Designing a minibinder against a luciferase domain-containing protein

The target is a luciferase domain-containing protein from the Terrabacteria group; the sequence shown may be just one domain of it.

Target sequence: MPPLEDAWKARRKARRRARMNRELLESLEGEVLGWPGVVGERGDGITVYRYGRRQIGHVHHDGVADLPFPREVHERLVSEGRAEPHRGGFRGVVSYRLRSPEDVPGAVALFRMGYERARAAAERRAAGQG

The binder is a helical protein of 94 residues, with this starting sequence: GLSVDEKIYLAFAKAYKEQKKEKGPTFAEVDNDLDLNKALKERVKELVEEFYPEIKLDDADYEIIVQQFLEDILDAPGMTPEEYLKKKLKEILQ

The predicted pose of the binder on its target:
Amino acid sequence: MPPLEDAWKARRKARRRARMNRELLESLEGEVLGWPGVVGERGDGITVYRYGRRQIGHVHHDGVADLPFPREVHERLVSEGRAEPHRGGFRGVVSYRLRSPEDVPGAVALFRMGYERARAAAERRAAGQG
Amino acid sequence: GLSVDEKIYLAFAKAYKEQKKEKGPTFAEVDNDLDLNKALKERVKELVEEFYPEIKLDDADYEIIVQQFLEDILDAPGMTPEEYLKKKLKEILQ
């Protein structure tokens, strides 16, 4: 069994990590919810962001964002070091971990890419219905 | 009226119901647009659990699978919805 002092230090470190994760995710959400038509749905340990019916990505409350992209975009983002392969092996999704405030702009950029693609698709559907 | 995407969702919910006569979505679920995505997600979950049991996905991931599948179906692949769904899962999970 670990000494009581070590357990106390571990709990304190875990609380600081959770606070950091919360702050980083709140910063990301503040940007993403500012885009016209974007809504967020908070669930158990996950928040999902959508434009209309289209999910543009979701964030796990442990600090990982997962975002859908076509295979070619997925491969490019990973090869350029802008995202990682999905941690569960889902090739239609990239993952991005937020570890510090410096990571927030990269996450925002990925969500913006997804948002612009969703808007373009919605505009094409509206024009075709017209 | 319904968007093109919504009409495709209805077509897949109906096809799923026809293939699985005993356990498809109820008539009320088909009449309610909110349940179309749910029926497709349930089928995706069944297939992943059967063919890729080692892969762990959360509900948000299943939503993405349905979304990407429906985007592809706009090209009318010439196979049954079930055949196409199994093919798609192989491409994205294997």

The target's site combines strand residues, including Gln55, His58, Pro68 and Val93, with a loop running from His86 through Phe90 to Gly92. Arg50, Arg53 and Arg54 add positive charge. The starting binder meets this surface mainly through its fourth helix.

All structures and binding effects here are computed, not measured. Each design is made from, and compared with, the best one so far, called the template. Changes always refer to the binder.

1. State whether isoleucine 64 to histidine is favourable or unfavourable for binding. Result: Strongly unfavourable, as predicted. In helix 4, Ile64 rests against the target's Gln55, Pro68, Phe90 and Val93. With histidine, the binder cannot be placed reliably. A polar ring probably suits this largely nonpolar patch poorly.

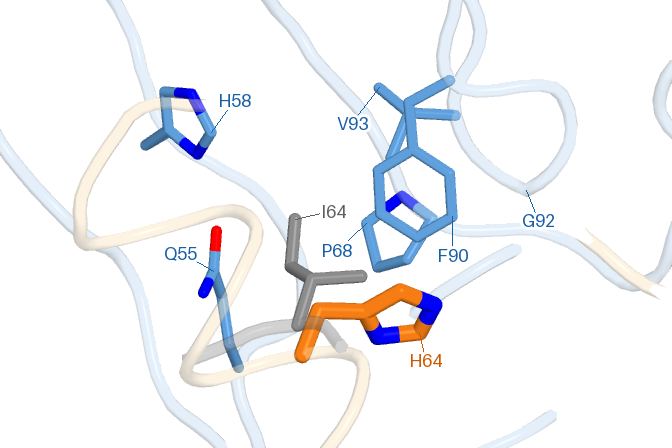
Isoleucine 64 to histidine, with the old side chain gray, the new one orange, and target residues including Gln55, Pro68, Phe90 and Val93 blue. These views use one predicted model apiece and draw its polar contacts as dashes; the text counts only contacts that most of the models share.

2. Does alanine 60 to proline make this binder stickier to the target? Result: No, it is predicted to be less sticky. Ala60, in helix 4, makes a backbone hydrogen bond to target Gln55 and touches His58. Proline instead meets target Ile46 and His60, and the binder sits differently. Its ring restricts the backbone, which may disfavour the original arrangement.

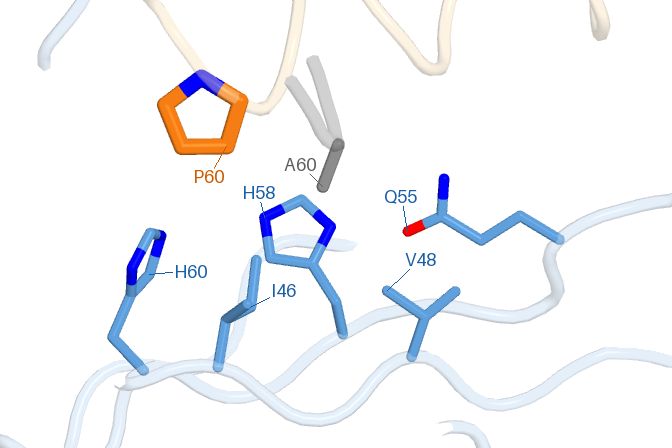
Alanine 60 to proline, with target Ile46, Gln55, His58 and His60.

3. Is binding worse or better with isoleucine 64 to methionine and glutamine 67 to glutamate? Result: Far worse in the prediction. Gln67, a helical turn from Ile64, lies against target Arg54 and hydrogen-bonds to the backbone of Gln55. The new design has no dependable bound structure, and by itself cannot show which change is responsible.

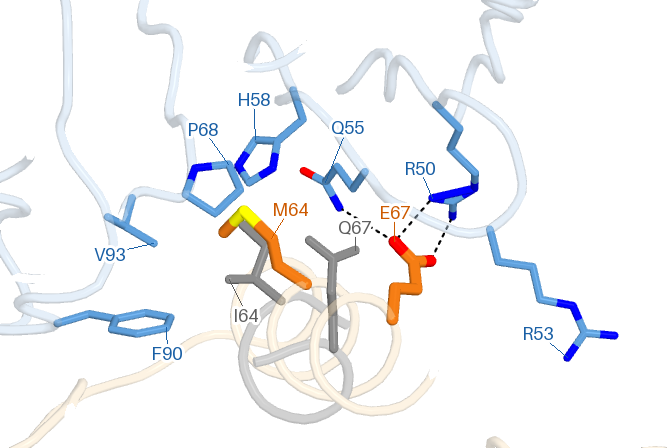
Isoleucine 64 to methionine and glutamine 67 to glutamate, with target Arg50, Gln55, Pro68 and Phe90.

4. What's the binding verdict on aspartate 31 to tyrosine? Result: Indifferent, with no real change predicted. Asp31, in helix 2, has no lasting target contact. Tyrosine reaches target Arg53 and Arg54, and binder Asn32 also meets Arg53, but the added contact brings no evident benefit. The starting binder remains the template.

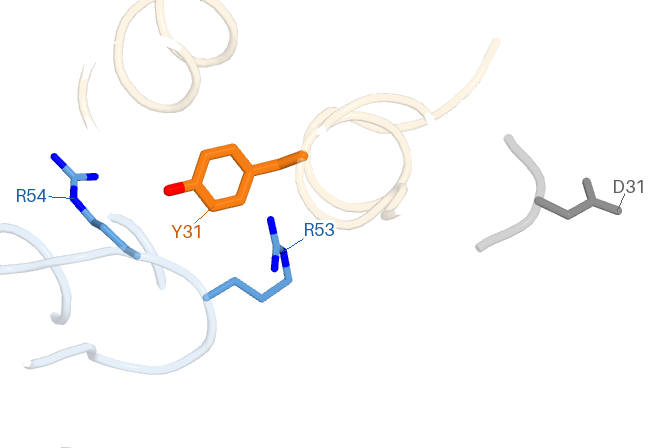
Aspartate 31 to tyrosine beside target Arg53 and Arg54, with the old binder overlaid on the new pose.

5. Would ordering aspartate 5 to tyrosine with aspartate 61 to glutamate give me a better binder? Result: No, an equivalent one is expected. Position 5, in helix 1, makes no stable contact with either side chain. In helix 4, Glu61 still touches target Phe90 and adds a hydrogen bond to His86, but its negative charge stays close to target Asp66.

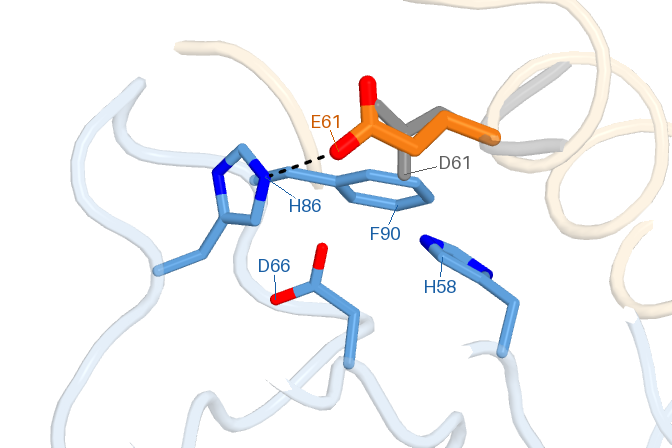
Aspartate 61 to glutamate, with target His58, Asp66, His86 and Phe90.

6. State whether isoleucine 64 to phenylalanine is favourable or unfavourable for binding. Result: Unfavourable in the model. Phenylalanine keeps isoleucine's partners and adds target Gly57 and His58. Touching more need not mean fitting better: the rigid ring may be awkward to accommodate here.

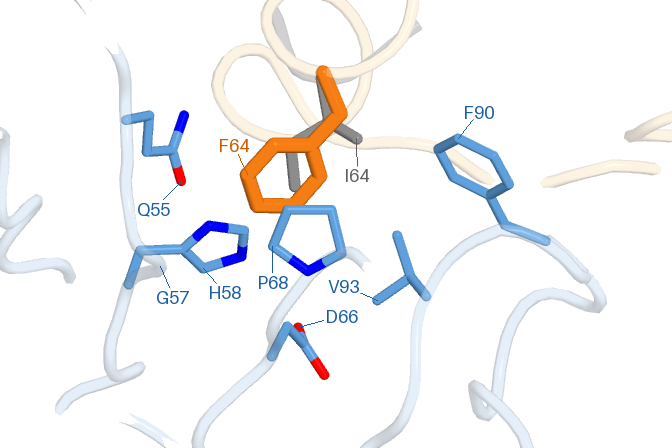
Isoleucine 64 to phenylalanine, with target Gly57, His58, Pro68 and Phe90.

7. Does glutamine 68 to methionine make this binder stickier? Result: No, it is modelled as about equally sticky. Gln68, in helix 4, touches target Gly92 and hydrogen-bonds to its backbone. Methionine gives up that bond but lies against both Gly92 and Phe90, perhaps an even exchange.

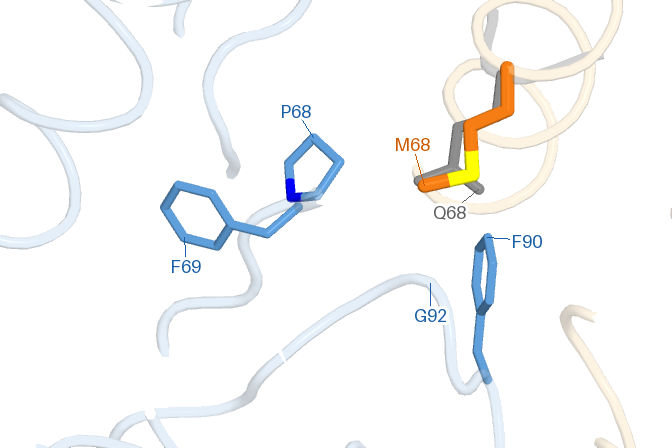
Glutamine 68 to methionine, with target Pro68, Phe69, Phe90 and Gly92.

8. Is binding worse or better with isoleucine 64 to methionine alone? Result: Predicted binding is better, and this becomes the template. Met64 keeps target Gln55, Pro68 and Val93, leaves Phe90, and reaches His58, Asp66 and Leu67. A flexible, unbranched nonpolar chain may follow this surface better than isoleucine or a ring. The binder shifts, bringing its Asp5 against target Phe90 and Arg91, while its Asp58, Asp61 and Glu63 lose contacts with target His60, Phe90 and Gln55, respectively. This also implicates Glu67 in design 3, perhaps because glutamate's side chain cannot donate a hydrogen bond as glutamine's can.

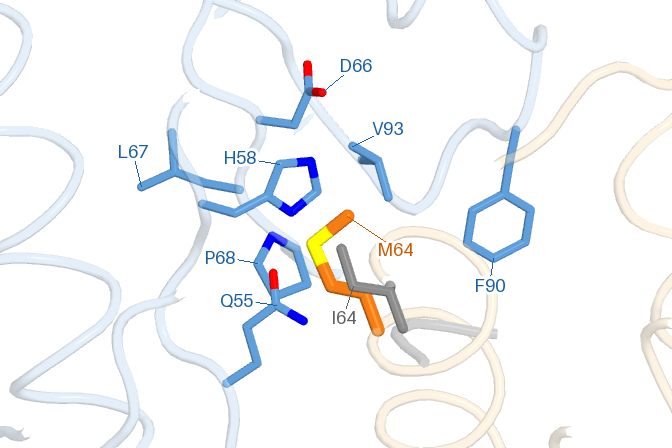
Isoleucine 64 to methionine, with target Gln55, His58, Asp66, Leu67, Pro68 and Val93.

9. What's the binding verdict on glutamate 22 to lysine with glutamate 82 to aspartate? Result: Indifferent; computed binding hardly moves. Neither position 22, in a loop, nor 82, in helix 5, engages the target before or after. A salt bridge from binder Glu71 to target Arg124 disappears at no apparent cost.

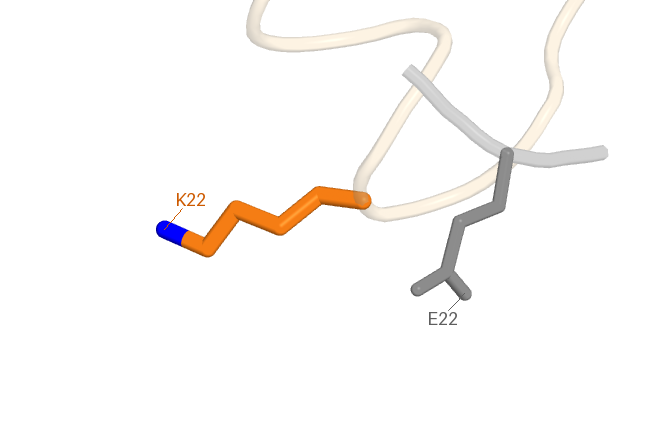
Glutamate 22 to lysine, with the old binder overlaid on the new pose and no target residue near enough to draw.

10. Would ordering phenylalanine 51 to tyrosine with leucine 57 to methionine give me a better binder? Result: Yes, a better one is predicted, and both changes enter the template. The loop residue Leu57 only grazes target His86 and Gly88, whereas methionine settles against both and Phe90. Position 51, in helix 3, has no persistent contact either way, and binder Glu71 and Asp75 lose salt bridges to target Arg124. Closer loop packing is a plausible cause, though neither change is tested alone.

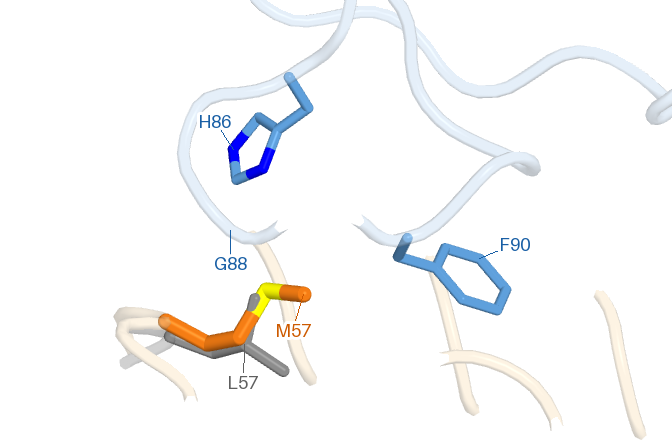
Leucine 57 to methionine, with target His86, Gly88 and Phe90.

11. State whether glutamine 67 to asparagine with glutamate 71 to alanine is favourable or unfavourable for binding. Result: The prediction is strongly unfavourable. In helix 4, the shorter Asn67 loses the bond to target Gln55 and only brushes Arg50. Ala71 still touches target Arg54 but cannot keep the salt bridge. New bridges from binder Asp72 and Asp75 to target Arg54 and Arg53 apparently do not compensate.

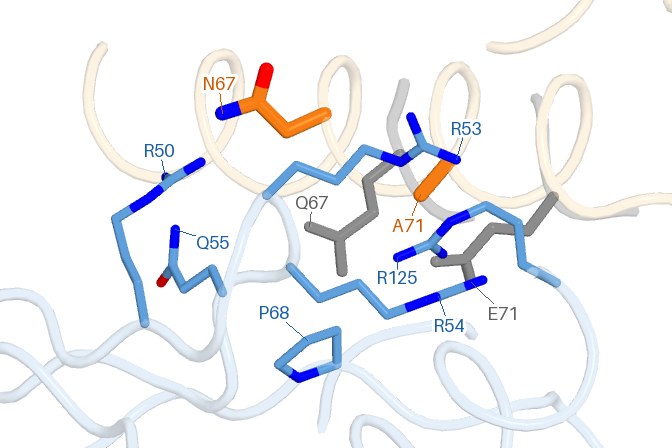
Glutamine 67 to asparagine and glutamate 71 to alanine, with target Arg50, Arg53, Arg54 and Gln55.

12. Does valine 4 to asparagine with leucine 34 to glutamate make this binder stickier? Result: No, less sticky by computation. Val4, in helix 1, lies against target Gly89 and Phe90; asparagine instead bonds to the Gly88 backbone. In helix 3, Glu34 meets target Arg53 more fully than leucine does. Binder Asp5 gains a salt bridge to target Arg71, but binder Ile8 and Met57 leave Phe90, so reduced nonpolar packing may be the cost.

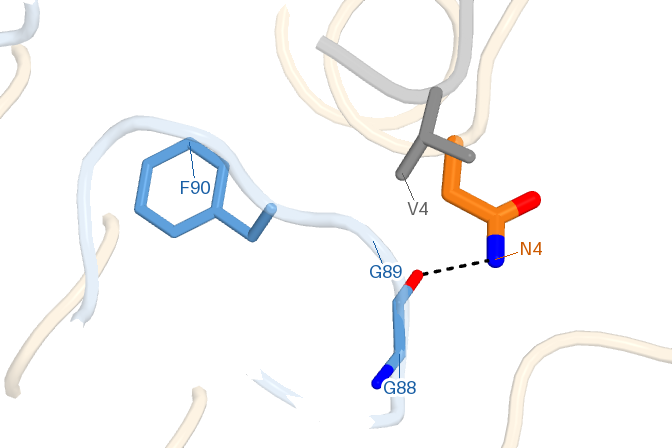
Valine 4 to asparagine, with target Gly88, Gly89 and Phe90.

13. Is binding worse or better with asparagine 32 to aspartate and methionine 57 to phenylalanine? Result: Modelled binding is far worse. Position 32, in helix 2, keeps its backbone hydrogen bond to target Arg53, and Phe57 touches target His86, Gly88 and Phe90 just as methionine does. The contacts do not explain the drop.

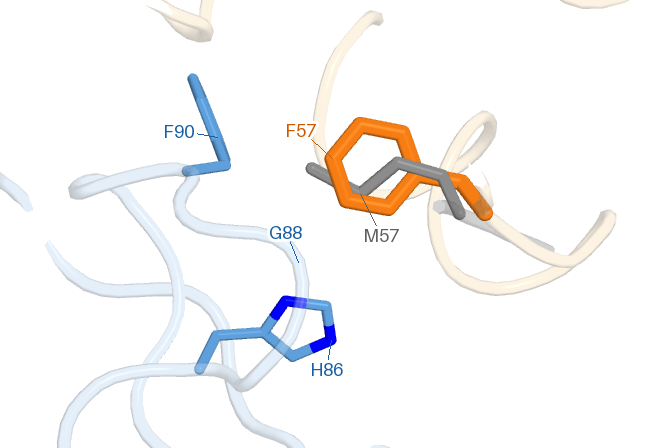
Methionine 57 to phenylalanine, with target His86, Gly88 and Phe90.

14. What's the binding verdict on methionine 64 to valine with aspartate 75 to tyrosine? Result: Unfavourable, with much weaker binding predicted. The short valine touches target Pro68, Phe90 and Val93 but no longer reaches Gln55, His58, Asp66 or Leu67. Farther along helix 4, tyrosine forfeits Asp75's salt bridge to target Arg125. Either loss could matter.

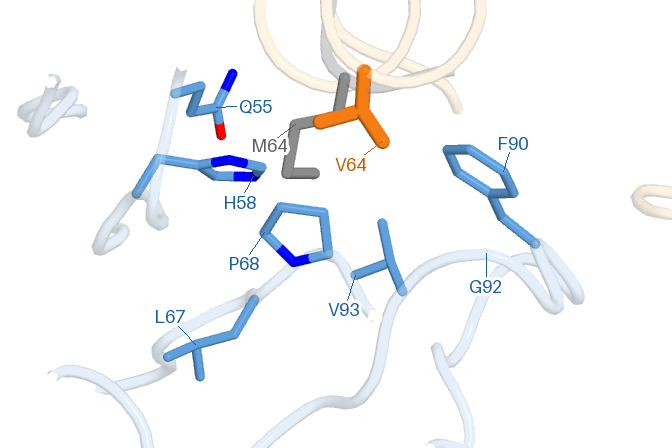
Methionine 64 to valine, with target Gln55, His58, Pro68, Phe90 and Val93.

15. Would ordering glutamate 63 to tyrosine with glutamate 71 to tyrosine give me a better binder? Result: No, a far worse one is expected. These helix 4 glutamates form salt bridges with target Arg50 and Arg54, respectively. Tyr63 only skims Arg50, while Tyr71 leans on Arg54 without a complementary charge. Binder Ala60 also loses its bond to target Gln55. The arginines seem to prefer acidic partners, though the two effects cannot be separated.

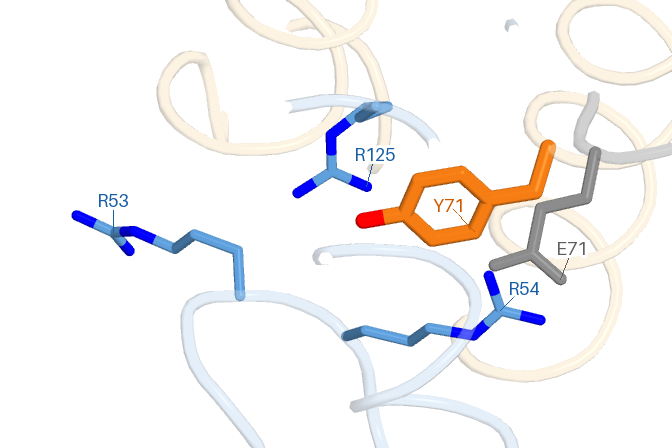
Glutamate 71 to tyrosine, with target Arg53, Arg54 and Arg125.

16. State whether isoleucine 55 to alanine with glutamate 63 to aspartate is favourable or unfavourable for binding. Result: Strongly unfavourable in the model. In the template, the loop residue Ile55 lightly contacts target Gly88, and Glu63 pairs with target Arg50. No reliable bound arrangement emerges afterwards, leaving no new contacts to interpret.

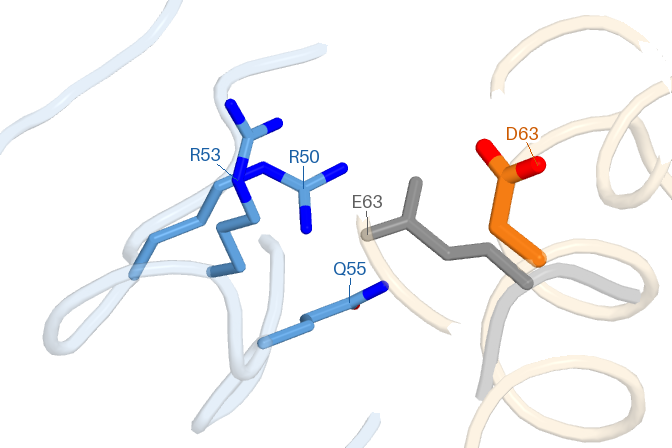
Glutamate 63 to aspartate, with target Arg50, Arg53 and Gln55.

17. Does glutamate 63 to aspartate alone make this binder stickier? Result: No, it is predicted to be about equally sticky, so the template keeps Glu63. Aspartate preserves the bridge to target Arg50 and adds a hydrogen bond to Gln55, while binder Met57 leaves target Gly88 and Phe90, and binder Asp58 leaves Arg87. This points to Ala55, alone or in combination, as the trouble in design 16; isoleucine may support the binder's own loop.

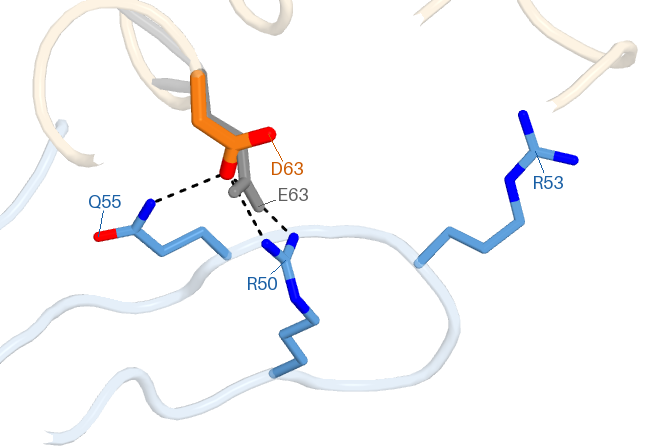
Glutamate 63 to aspartate, near target Arg50, Arg53 and Gln55.

18. Is binding worse or better with valine 4 to tyrosine and phenylalanine 69 to leucine? Result: Computed binding is far worse. Binder Val4 and Phe69, from helices 1 and 4, both meet target Phe90, and neither replacement holds a target contact. Binder Asp5 loses target Phe90 and Arg91, which binder Ile92 now meets instead. The pair may disrupt how the helices gather around Phe90.

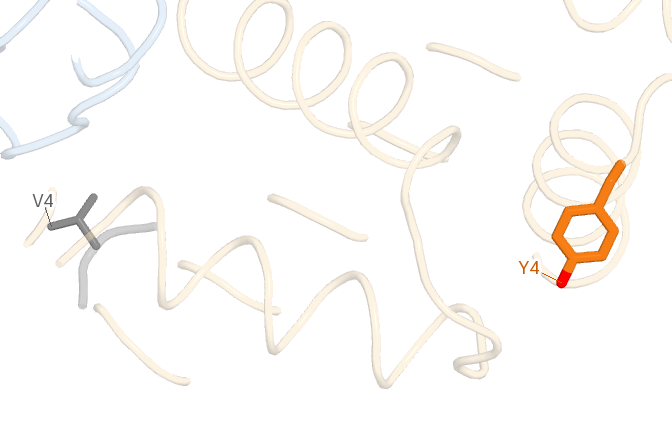
Valine 4 to tyrosine, with the old binder overlaid on the new pose and no target residue near enough to draw.

19. What's the binding verdict on aspartate 5 to glutamate with leucine 74 to methionine? Result: Unfavourable; much weaker binding is expected. Glu5 keeps target Phe90 and gains a salt bridge to Arg71, but loses aspartate's packing and hydrogen bond with Arg91. In helix 4, Met74 loses leucine's faint contact with target Arg125. Binder Val4 and Ile8 also leave Phe90, suggesting that helix 1 is displaced, though neither change is isolated.

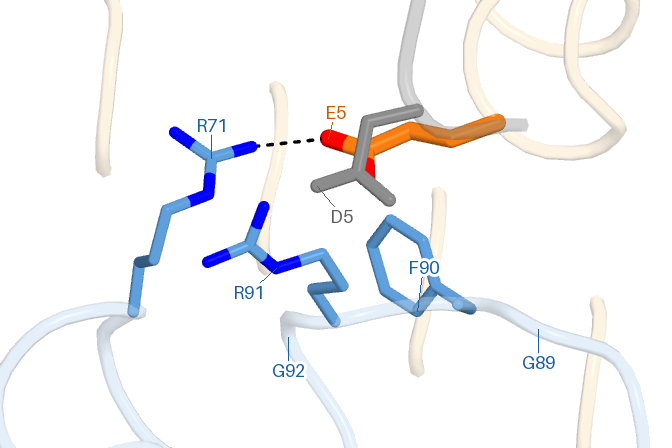
Aspartate 5 to glutamate, with target Arg71, Phe90 and Arg91.

The best overall is design 10, which carries phenylalanine 51 to tyrosine, leucine 57 to methionine and isoleucine 64 to methionine. It is predicted to bind far better than the starting binder, and its interface is modelled with confidence.

Final sequence: GLSVDEKIYLAFAKAYKEQKKEKGPTFAEVDNDLDLNKALKERVKELVEEYYPEIKMDDADYEMIVQQFLEDILDAPGMTPEEYLKKKLKEILQ

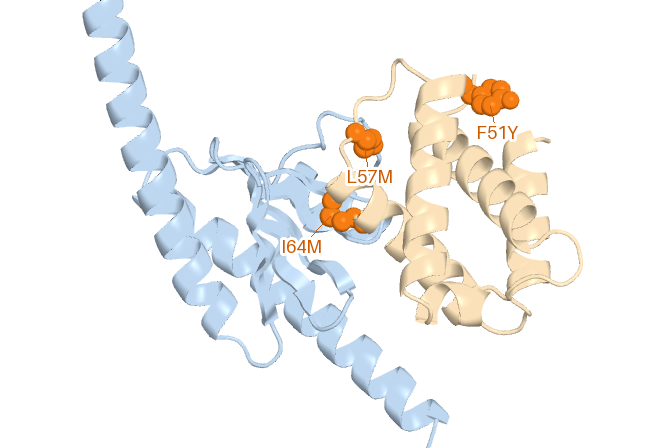
The whole final complex, with the target pale blue, the binder pale orange, and side chains that differ from the start as orange spheres.

The predictions favour an interface built on binder helix 4, with a flexible nonpolar side chain at position 64 reaching target His58, Leu67, Pro68 and Val93. Methionine does best there, ahead of isoleucine, phenylalanine and histidine. Nearby, they favour keeping Ala60 and Gln67 for hydrogen bonds to target Gln55, and acidic residues at 63, 71 and 75 facing target Arg50, Arg54 and Arg125. Either acid serves at 63, and position 68 accepts glutamine or methionine.

Around the target's Phe90 loop, the predictions favour nonpolar packing from binder Val4, Ile8, Met57 and Phe69, with Asp5 bonded to the backbone of target Arg91 and binder Ile55 retained. These preferences, like the need for the acids, rest largely on paired changes and are less certain. The predictions argue against rings at 64, proline at 60 and glutamate at 67, and more tentatively against shortening 64 or 67, placing phenylalanine at 57, or removing the charges that face the target's arginines.